# Questions for a Binder of a Phage Virion Morphogenesis Protein

The target is a phage virion morphogenesis protein from Bacteroidota; the binder is a 65-residue minibinder. Every structure and every binding effect below is computed, not measured, and could be wrong.

Target sequence: METFIVKGEVFSRMRKALGDNFSRKMTSEFGAVAVNFSKERFVKKNWKNQVLEPWKPRKRPDRGSLMVRTGRLKRSVRKMGSGVDYVIIGSDVPYARVHNEGGKSNKSVYVRAHTRKKTVPKSVNLRTRKPSRKRVDIGQNIKVKSHTRKMNLNLPRRQFLGPSRALEIRLQRHLKLTIERTITKKL

Starting binder, the first running best: MLEEISKRFGDFRIPDPEMILLRFLYEYPGEILSLVKDPKIRRAFKEIVEEVKKNPRYAFERFKL

The two are predicted to dock like this:
């Protein structure tokens, strides 16, 4: 069959019809569209493929952990590399992959010497001798020496990068508008 | 070392424009053809649409990457 020869000619005809700069221009513009699409995931707190996939809400969104500092991660999304016919987007923030894919994160943090409030159970059951879950501040402080604390995290997937039908549709719309402008200019 | 740095980055290759156009012409040829007023360009796109319809693999095989 002549399909193998036609495959090579199909791409050649496309480039000839659209001009040599079209692929370069579209590759660059596709990168910008994809970066904006990824940043939108942070604003809307969802992934969008065939359907919307909401991110699991954070219990304490501004606690300073890697997972709640979405502003840094969102701003880090950029073009990582490109050529005439390709563009790669991503992030160079260390926790980007875990945010995007989910998973277990195990790390040690240094805790400076500090003082914390001493608390005691509000009550003790006289029969069972079990302390209440509720605790009260007794007006005293405990000095805590500096130490290292291990933190084990099991993180939900909060996707912002990857293949997406919604992104493809957005790229198709951008392509359509650019073809319209390009052909108008040639007239 | 550079590979270890690359493995830490979240990264995603965007579908290339020619494959997006080819798939667009396969799925919705009228959307593109209605924009093309130049007869030489329109004929070229019509020929591409005909060839992709004969062998749809042109539009879809590269998306496995």

## 1. E27D/L35Q

Indicate whether E27D/L35Q raises, lowers, or preserves binding to the target.

Prediction: it lowers binding, so the starting design remains the running best. E27, on the binder's helix 2, forms a salt bridge with target R165 and hydrogen-bonds to Q172. D27 has the same charge but hardly reaches either one, probably because its side chain is shorter. On helix 3, Q35 still touches K176 and E180, as L35 did. The two mutations come together, so their shares can't be separated.

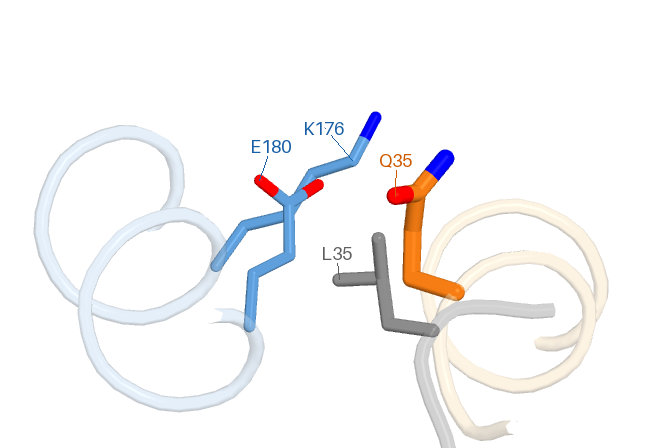
L35Q on the binder, old side chain gray and new one orange, near target residues K176 and E180 in blue. These views use one predicted model apiece and draw its polar contacts as dashes; the description keeps to bonds found in a majority of the models.

## 2. P17K/E27D

Is the P17K/E27D variant a poorer binder of the target than the running best?

Prediction: yes, and by a wide margin, so it is set aside. P17, on helix 2, rests against target M26, T27 and F30. No reliable placement is predicted for the variant, so it has no new contacts to compare. One likely problem is lysine's charge, which suits a largely nonpolar patch poorly. E27D is present too and may share the blame.

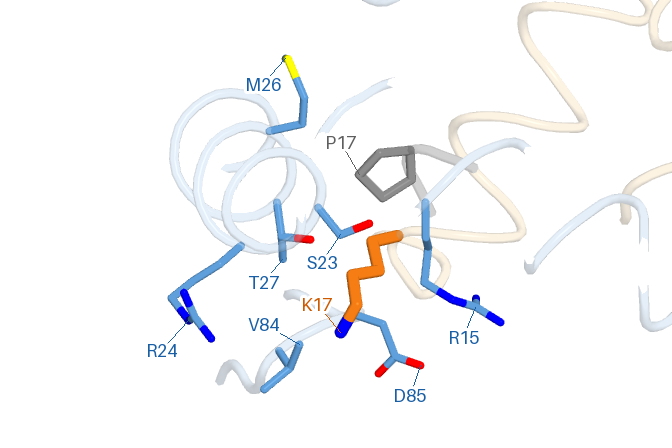
P17K laid onto the earlier design's pose, with target residues including M26, T27 and D85.

## 3. E27D/Y58E

Would E27D/Y58E strengthen how the binder grips the target?

Prediction: no, it weakens the grip, and the running best is unchanged. Y58, on helix 5, lies against target V6, K7 and V10; E58 keeps no steady contact there. D27 also loses its hold on R165 and Q172. I20 gains a contact with L175, which evidently doesn't make up for this. Glutamate lacks tyrosine's aromatic bulk, a plausible reason for the lost packing.

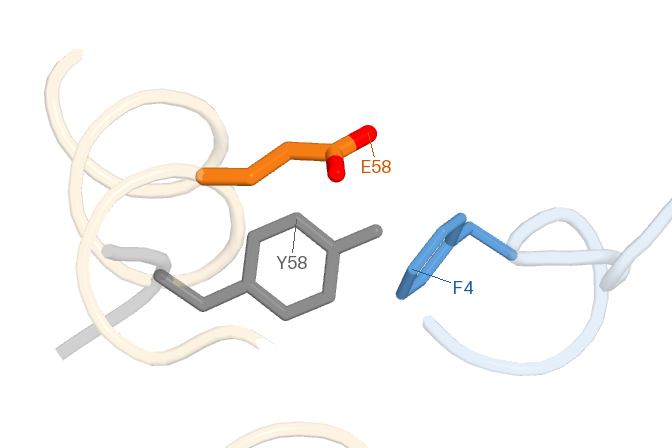
Y58E, with the old binder laid onto the new pose, near target residue F4.

## 4. F24W/K37E/E51R

Indicate whether F24W/K37E/E51R raises, lowers, or preserves binding to the target.

Prediction: it lowers binding, and the running best stays put. On helix 2, F24 touches target Q172 and K176, while W24 keeps only K176. In the loop after helix 3, E37 loses K37's contact with L187. On helix 4, R51 gives up V10 for a faint touch on V6. There are gains, including a salt bridge from binder E47 to target R13, but E27 loses its hydrogen bond to Q172. The larger aromatic ring brings no extra contact at position 24, though no single mutation can be blamed.

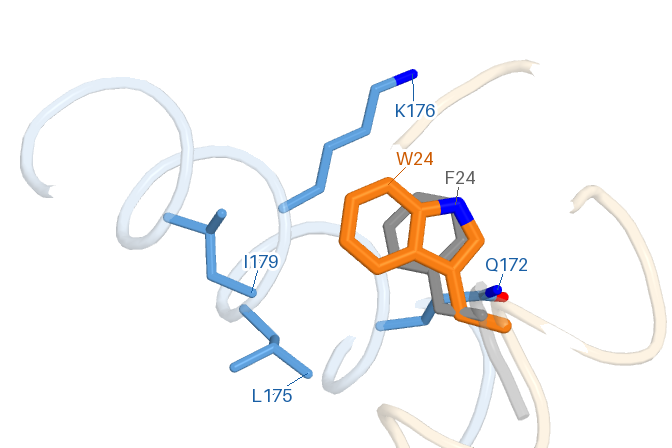
F24W near target residues Q172, L175, K176 and I179.

## 5. L35A/D38S

Is the L35A/D38S variant a poorer binder of the target than the running best?

Prediction: no, it is a better binder, and it becomes the running best. A35, on helix 3, still packs against K176 and E180, so the smaller side chain keeps the contacts of the larger one. In the nearby loop, D38 has no steady contact, and S38 only grazes I183. Binder I41 now packs on I183 as well. Removing a negative charge beside that nonpolar residue may help, but the pair isn't split.

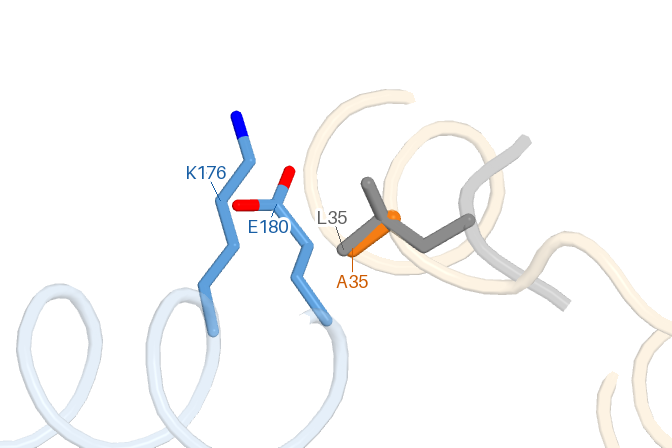
L35A near target residues K176 and E180.

## 6. F12L/I48A

Would F12L/I48A strengthen how the binder grips the target?

Prediction: yes, it strengthens binding, and both mutations are carried forward. Position 12 lies in the loop before helix 2. L12 keeps the backbone hydrogen bond with target I89 and the packing on L161, G162 and P163, but drops F12's packing on I89 and L167. On helix 4, A48 stays on M14 and exchanges R13 for F11. Elsewhere, L25 reaches M14 and I41 reaches A17, while E18 loses packing on F11, M14 and R15. Smaller nonpolar side chains seem to fit both places, although the gain belongs to the pair.

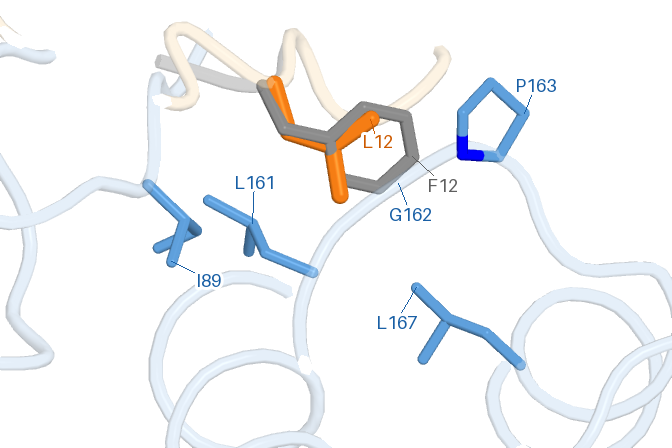
F12L near target residues I89, L161, G162, P163 and L167.

## 7. L12I/P17E

Indicate whether L12I/P17E raises, lowers, or preserves binding to the target.

Prediction: it lowers binding greatly, and the running best is kept. The binder takes a different pose. I12 now packs on F30, V87 and L171, and its backbone bonds with V87 instead of I89. P17 had touched F22, S23, M26, T27 and F30; E17 retains only F22, adding a salt bridge with R15. A charged side chain probably fits this mostly nonpolar surface badly, but the changed pose blurs the roles of the two mutations.

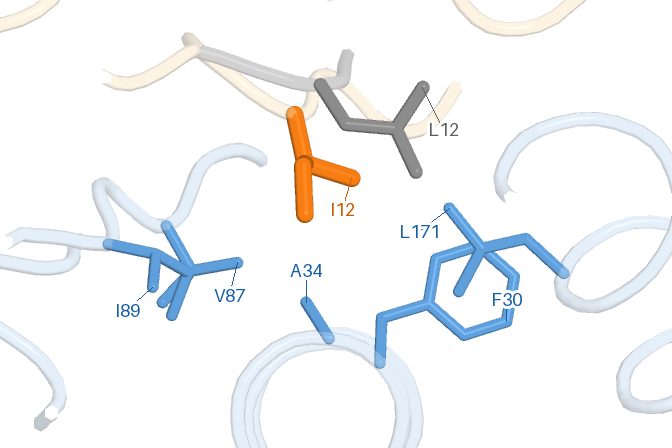
L12I, with the old binder laid onto the new pose, near target residues F30, A34, V87, I89 and L171.

## 8. I20T/Y28F

Is the I20T/Y28F variant a poorer binder of the target than the running best?

Prediction: no, it is roughly an equivalent binder, so it isn't carried forward. On helix 2, T20 keeps I20's contacts with F30, L171 and Q172 and adds L175. In the loop after that helix, Y28 hydrogen-bonds to R165; F28 instead packs on I169 and Q172. Phenylalanine has no hydroxyl group, which fits the lost hydrogen bond, and the new packing may offset it.

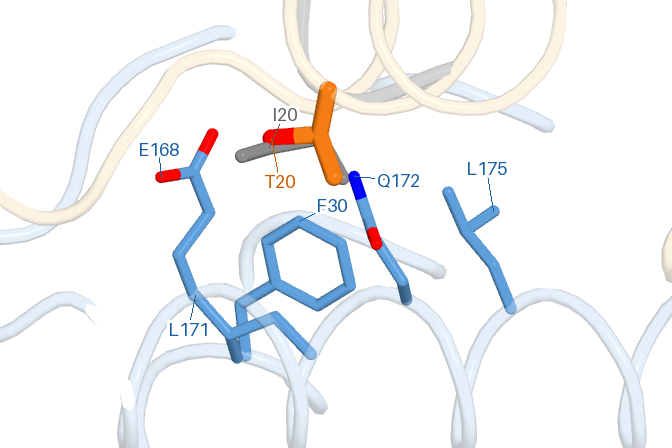
I20T near target residues F30, E168, L171, Q172 and L175.

## 9. L12I/F45I/A48L

Would L12I/F45I/A48L strengthen how the binder grips the target?

Prediction: no, it weakens the grip severely, and the running best holds. I12 keeps its backbone bond with I89 but packs only on G162, losing L161 and P163. On helix 4, F45 touches M14, L18, I179 and I183, whereas I45 holds none of them steadily. L48 exchanges F11 for V10 and stays on M14. The pose shifts too. Losing the aromatic ring at 45 may matter, but three mutations arrive at once.

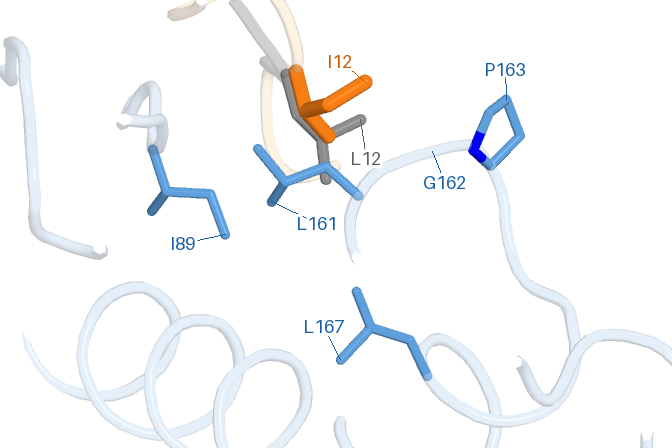
L12I near target residues I89, L161, G162, P163 and L167.

## 10. E27Q/E61F

Indicate whether E27Q/E61F raises, lowers, or preserves binding to the target.

Prediction: it lowers binding by a large margin, and the running best stands. Q27 has no steady contact where E27 had its salt bridge with R165 and hydrogen bond to Q172. In the loop near the binder's end, E61 packs on F4, but F61 does not. L12, I14 and I20 each lose a contact as well. Neutral glutamine cannot form a salt bridge with R165, a likely part of the loss, though E61F may contribute.

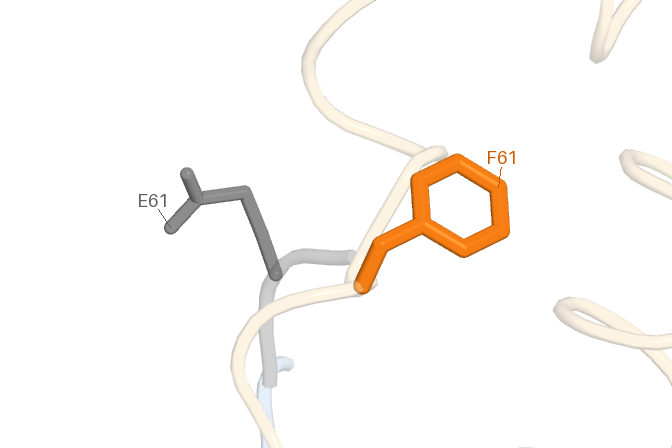
E61F, with the old binder laid onto the new pose; no target residue is close enough to be drawn.

## 11. F9D/P17A

Is the F9D/P17A variant a poorer binder of the target than the running best?

Prediction: no, it comes out about equal, and the running best is retained. F9, in the loop before helix 2, packs on A96, R97, N100 and E101; D9 has no steady contact. A17 keeps M26 and F30, loses F22 and S23, and gains a hydrogen bond from its backbone to T27. Alanine is small and uncharged, which may be why this nonpolar patch accepts it. The contacts don't show why losing F9's packing costs so little.

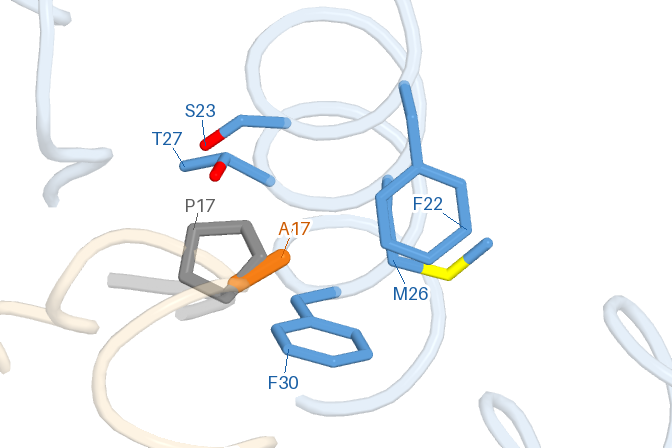
P17A near target residues F22, S23, M26, T27 and F30.

## 12. L2P/D16S/K40R

Would L2P/D16S/K40R strengthen how the binder grips the target?

Prediction: yes, it strengthens binding, and the variant becomes the running best. Positions 2, on helix 1, and 40, on helix 4, have no steady contact before or after. In the loop before helix 2, D16 packs on target D85, while S16 only skims D85 and F30. Nearby, E18 trades its salt bridge with R15 for a hydrogen bond to S23, I20 gains E168, and L21 gains F22. Removing one of two neighboring negative charges may help, but the three mutations are not tested apart.

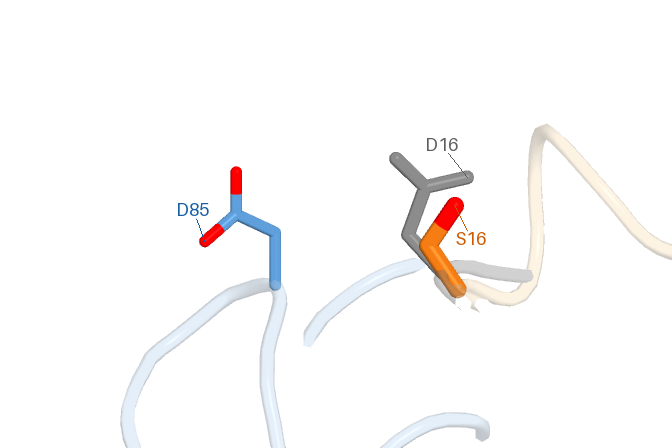
D16S near target residue D85.

## 13. E27K/E47K

Indicate whether E27K/E47K raises, lowers, or preserves binding to the target.

Prediction: it lowers binding sharply, and the running best remains. E27, on helix 2, and E47, on helix 4, form salt bridges with target R165 and R13. Each lysine instead places a positive charge near a positive arginine, and this repulsion probably hurts. E18 regains a salt bridge with R15, but L12 loses I89, and both P17 and L21 lose F22.

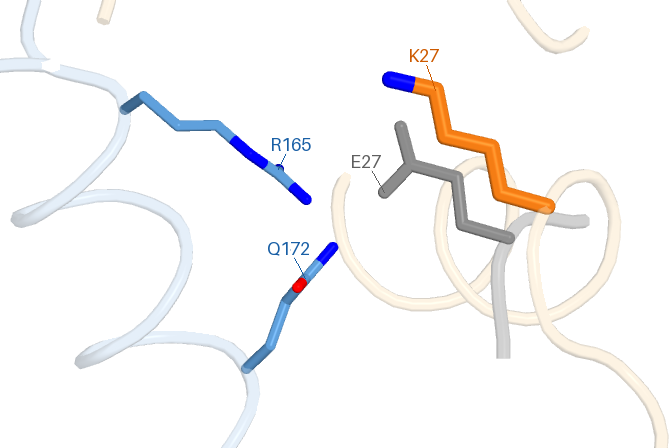
E27K near target residues R165 and Q172.

## 14. I14F/F45Y/Y58M

Is the I14F/F45Y/Y58M variant a poorer binder of the target than the running best?

Prediction: yes, far poorer, so nothing is carried forward. I14, in the loop before helix 2, packs on F30, A34, V87 and I89 and shares a backbone bond with V87. F45 touches M14, L18 and I179, and Y58 touches F11. The variant gets no dependable placement, so contacts cannot explain the result. Phenylalanine may simply be too large at position 14, but that is only one of three suspects.

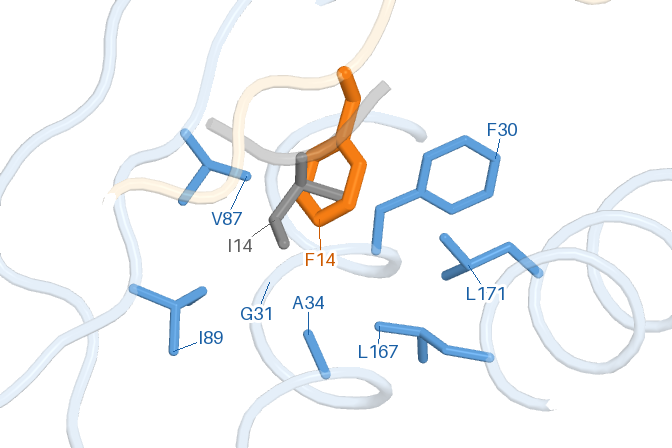
I14F near target residues including F30, A34, V87, I89 and L171.

## 15. D11N/F24L/E27I

Would D11N/F24L/E27I strengthen how the binder grips the target?

Prediction: no, it weakens the grip, and the running best is unchanged. N11, in the loop before helix 2, packs on I88 just as D11 does. L24 keeps Q172 and K176 and adds L175. I27, however, loses R165 and barely meets Q172. The pose shifts, and R8 and F9 lose contacts too. Isoleucine has no charge to pair with R165, a probable part of the cost.

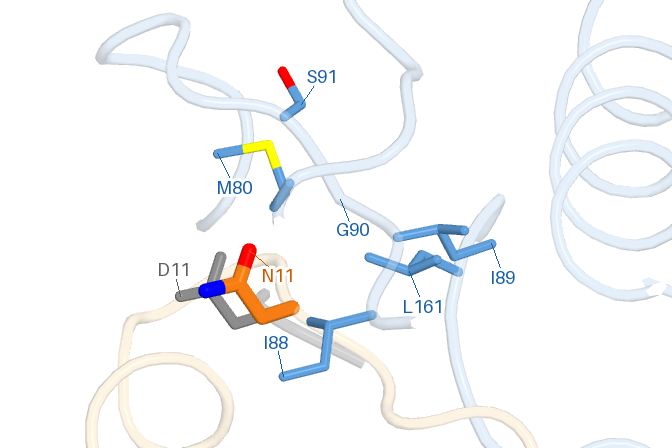
D11N near target residues including M80, I88, I89, S91 and L161.

## 16. S38N/L65Y

Indicate whether S38N/L65Y raises, lowers, or preserves binding to the target.

Prediction: it roughly preserves binding, and the running best stays as it is. N38 packs on L187, as S38 does. At the binder's end, L65 packs on V6 and F11, and its backbone hydrogen-bonds to R15. Y65 moves to P163 and E168, with hydrogen bonds to E168 and to the backbone of S164. Meanwhile R8 loses M80, F9 loses its backbone bond with S91, and E61 loses F4. The new polar contacts may balance these losses.

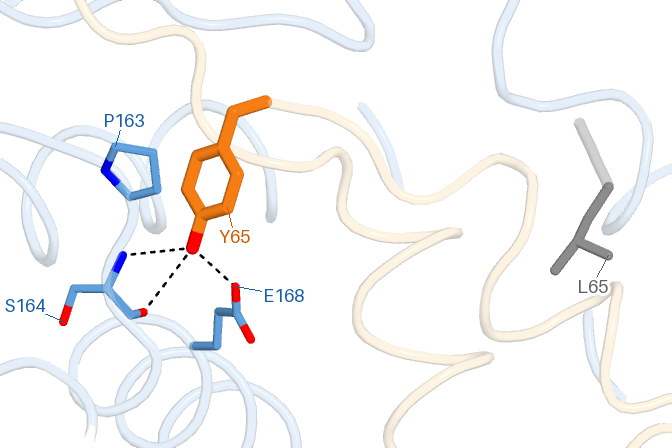
L65Y, with the old binder laid onto the new pose, near target residues P163, S164 and E168.

## What this target wants from a binder

The overall best is the variant from question 12, predicted to bind far better than the starting design. It carries F12L/I48A, L35A/D38S and L2P/D16S/K40R.

Final binder sequence: MPEEISKRFGDLRIPSPEMILLRFLYEYPGEILSAVKSPRIRRAFKEAVEEVKKNPRYAFERFKL

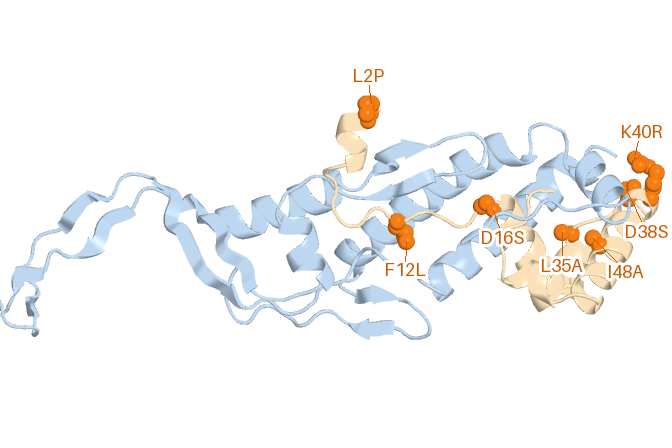
The whole final complex, target pale blue and binder pale orange, with side chains that differ from the start shown as orange spheres.

The predictions favor a glutamate at position 27, facing target R165 and Q172. Aspartate, glutamine, lysine and isoleucine all appear there in weaker variants, though always beside other mutations. E47, facing R13, probably also wants its negative charge, but its one test is paired with E27K.

Position 17 favors a compact, uncharged side chain against F22, M26 and F30: proline serves, alanine travels in a variant of about equal strength, and lysine and glutamate appear in much weaker ones. Position 12 favors leucine near L161, G162 and P163; both variants with isoleucine fall far behind, again in company. I14 and F45 are best left alone on present evidence, since the variants that change them do much worse. Y58 also looks worth keeping, as does F24, with less certainty.

Small side chains appear in the better designs at 35 and 48, and serine replaces aspartate at 16, near D85. Positions 9, 20, 28, 38 and 65 seem more forgiving, at least in the combinations tried.

So the predictions favor matching charge to the target's arginines, keeping charge off the nonpolar patch around M26 and F30, and not assuming that a bigger side chain grips better.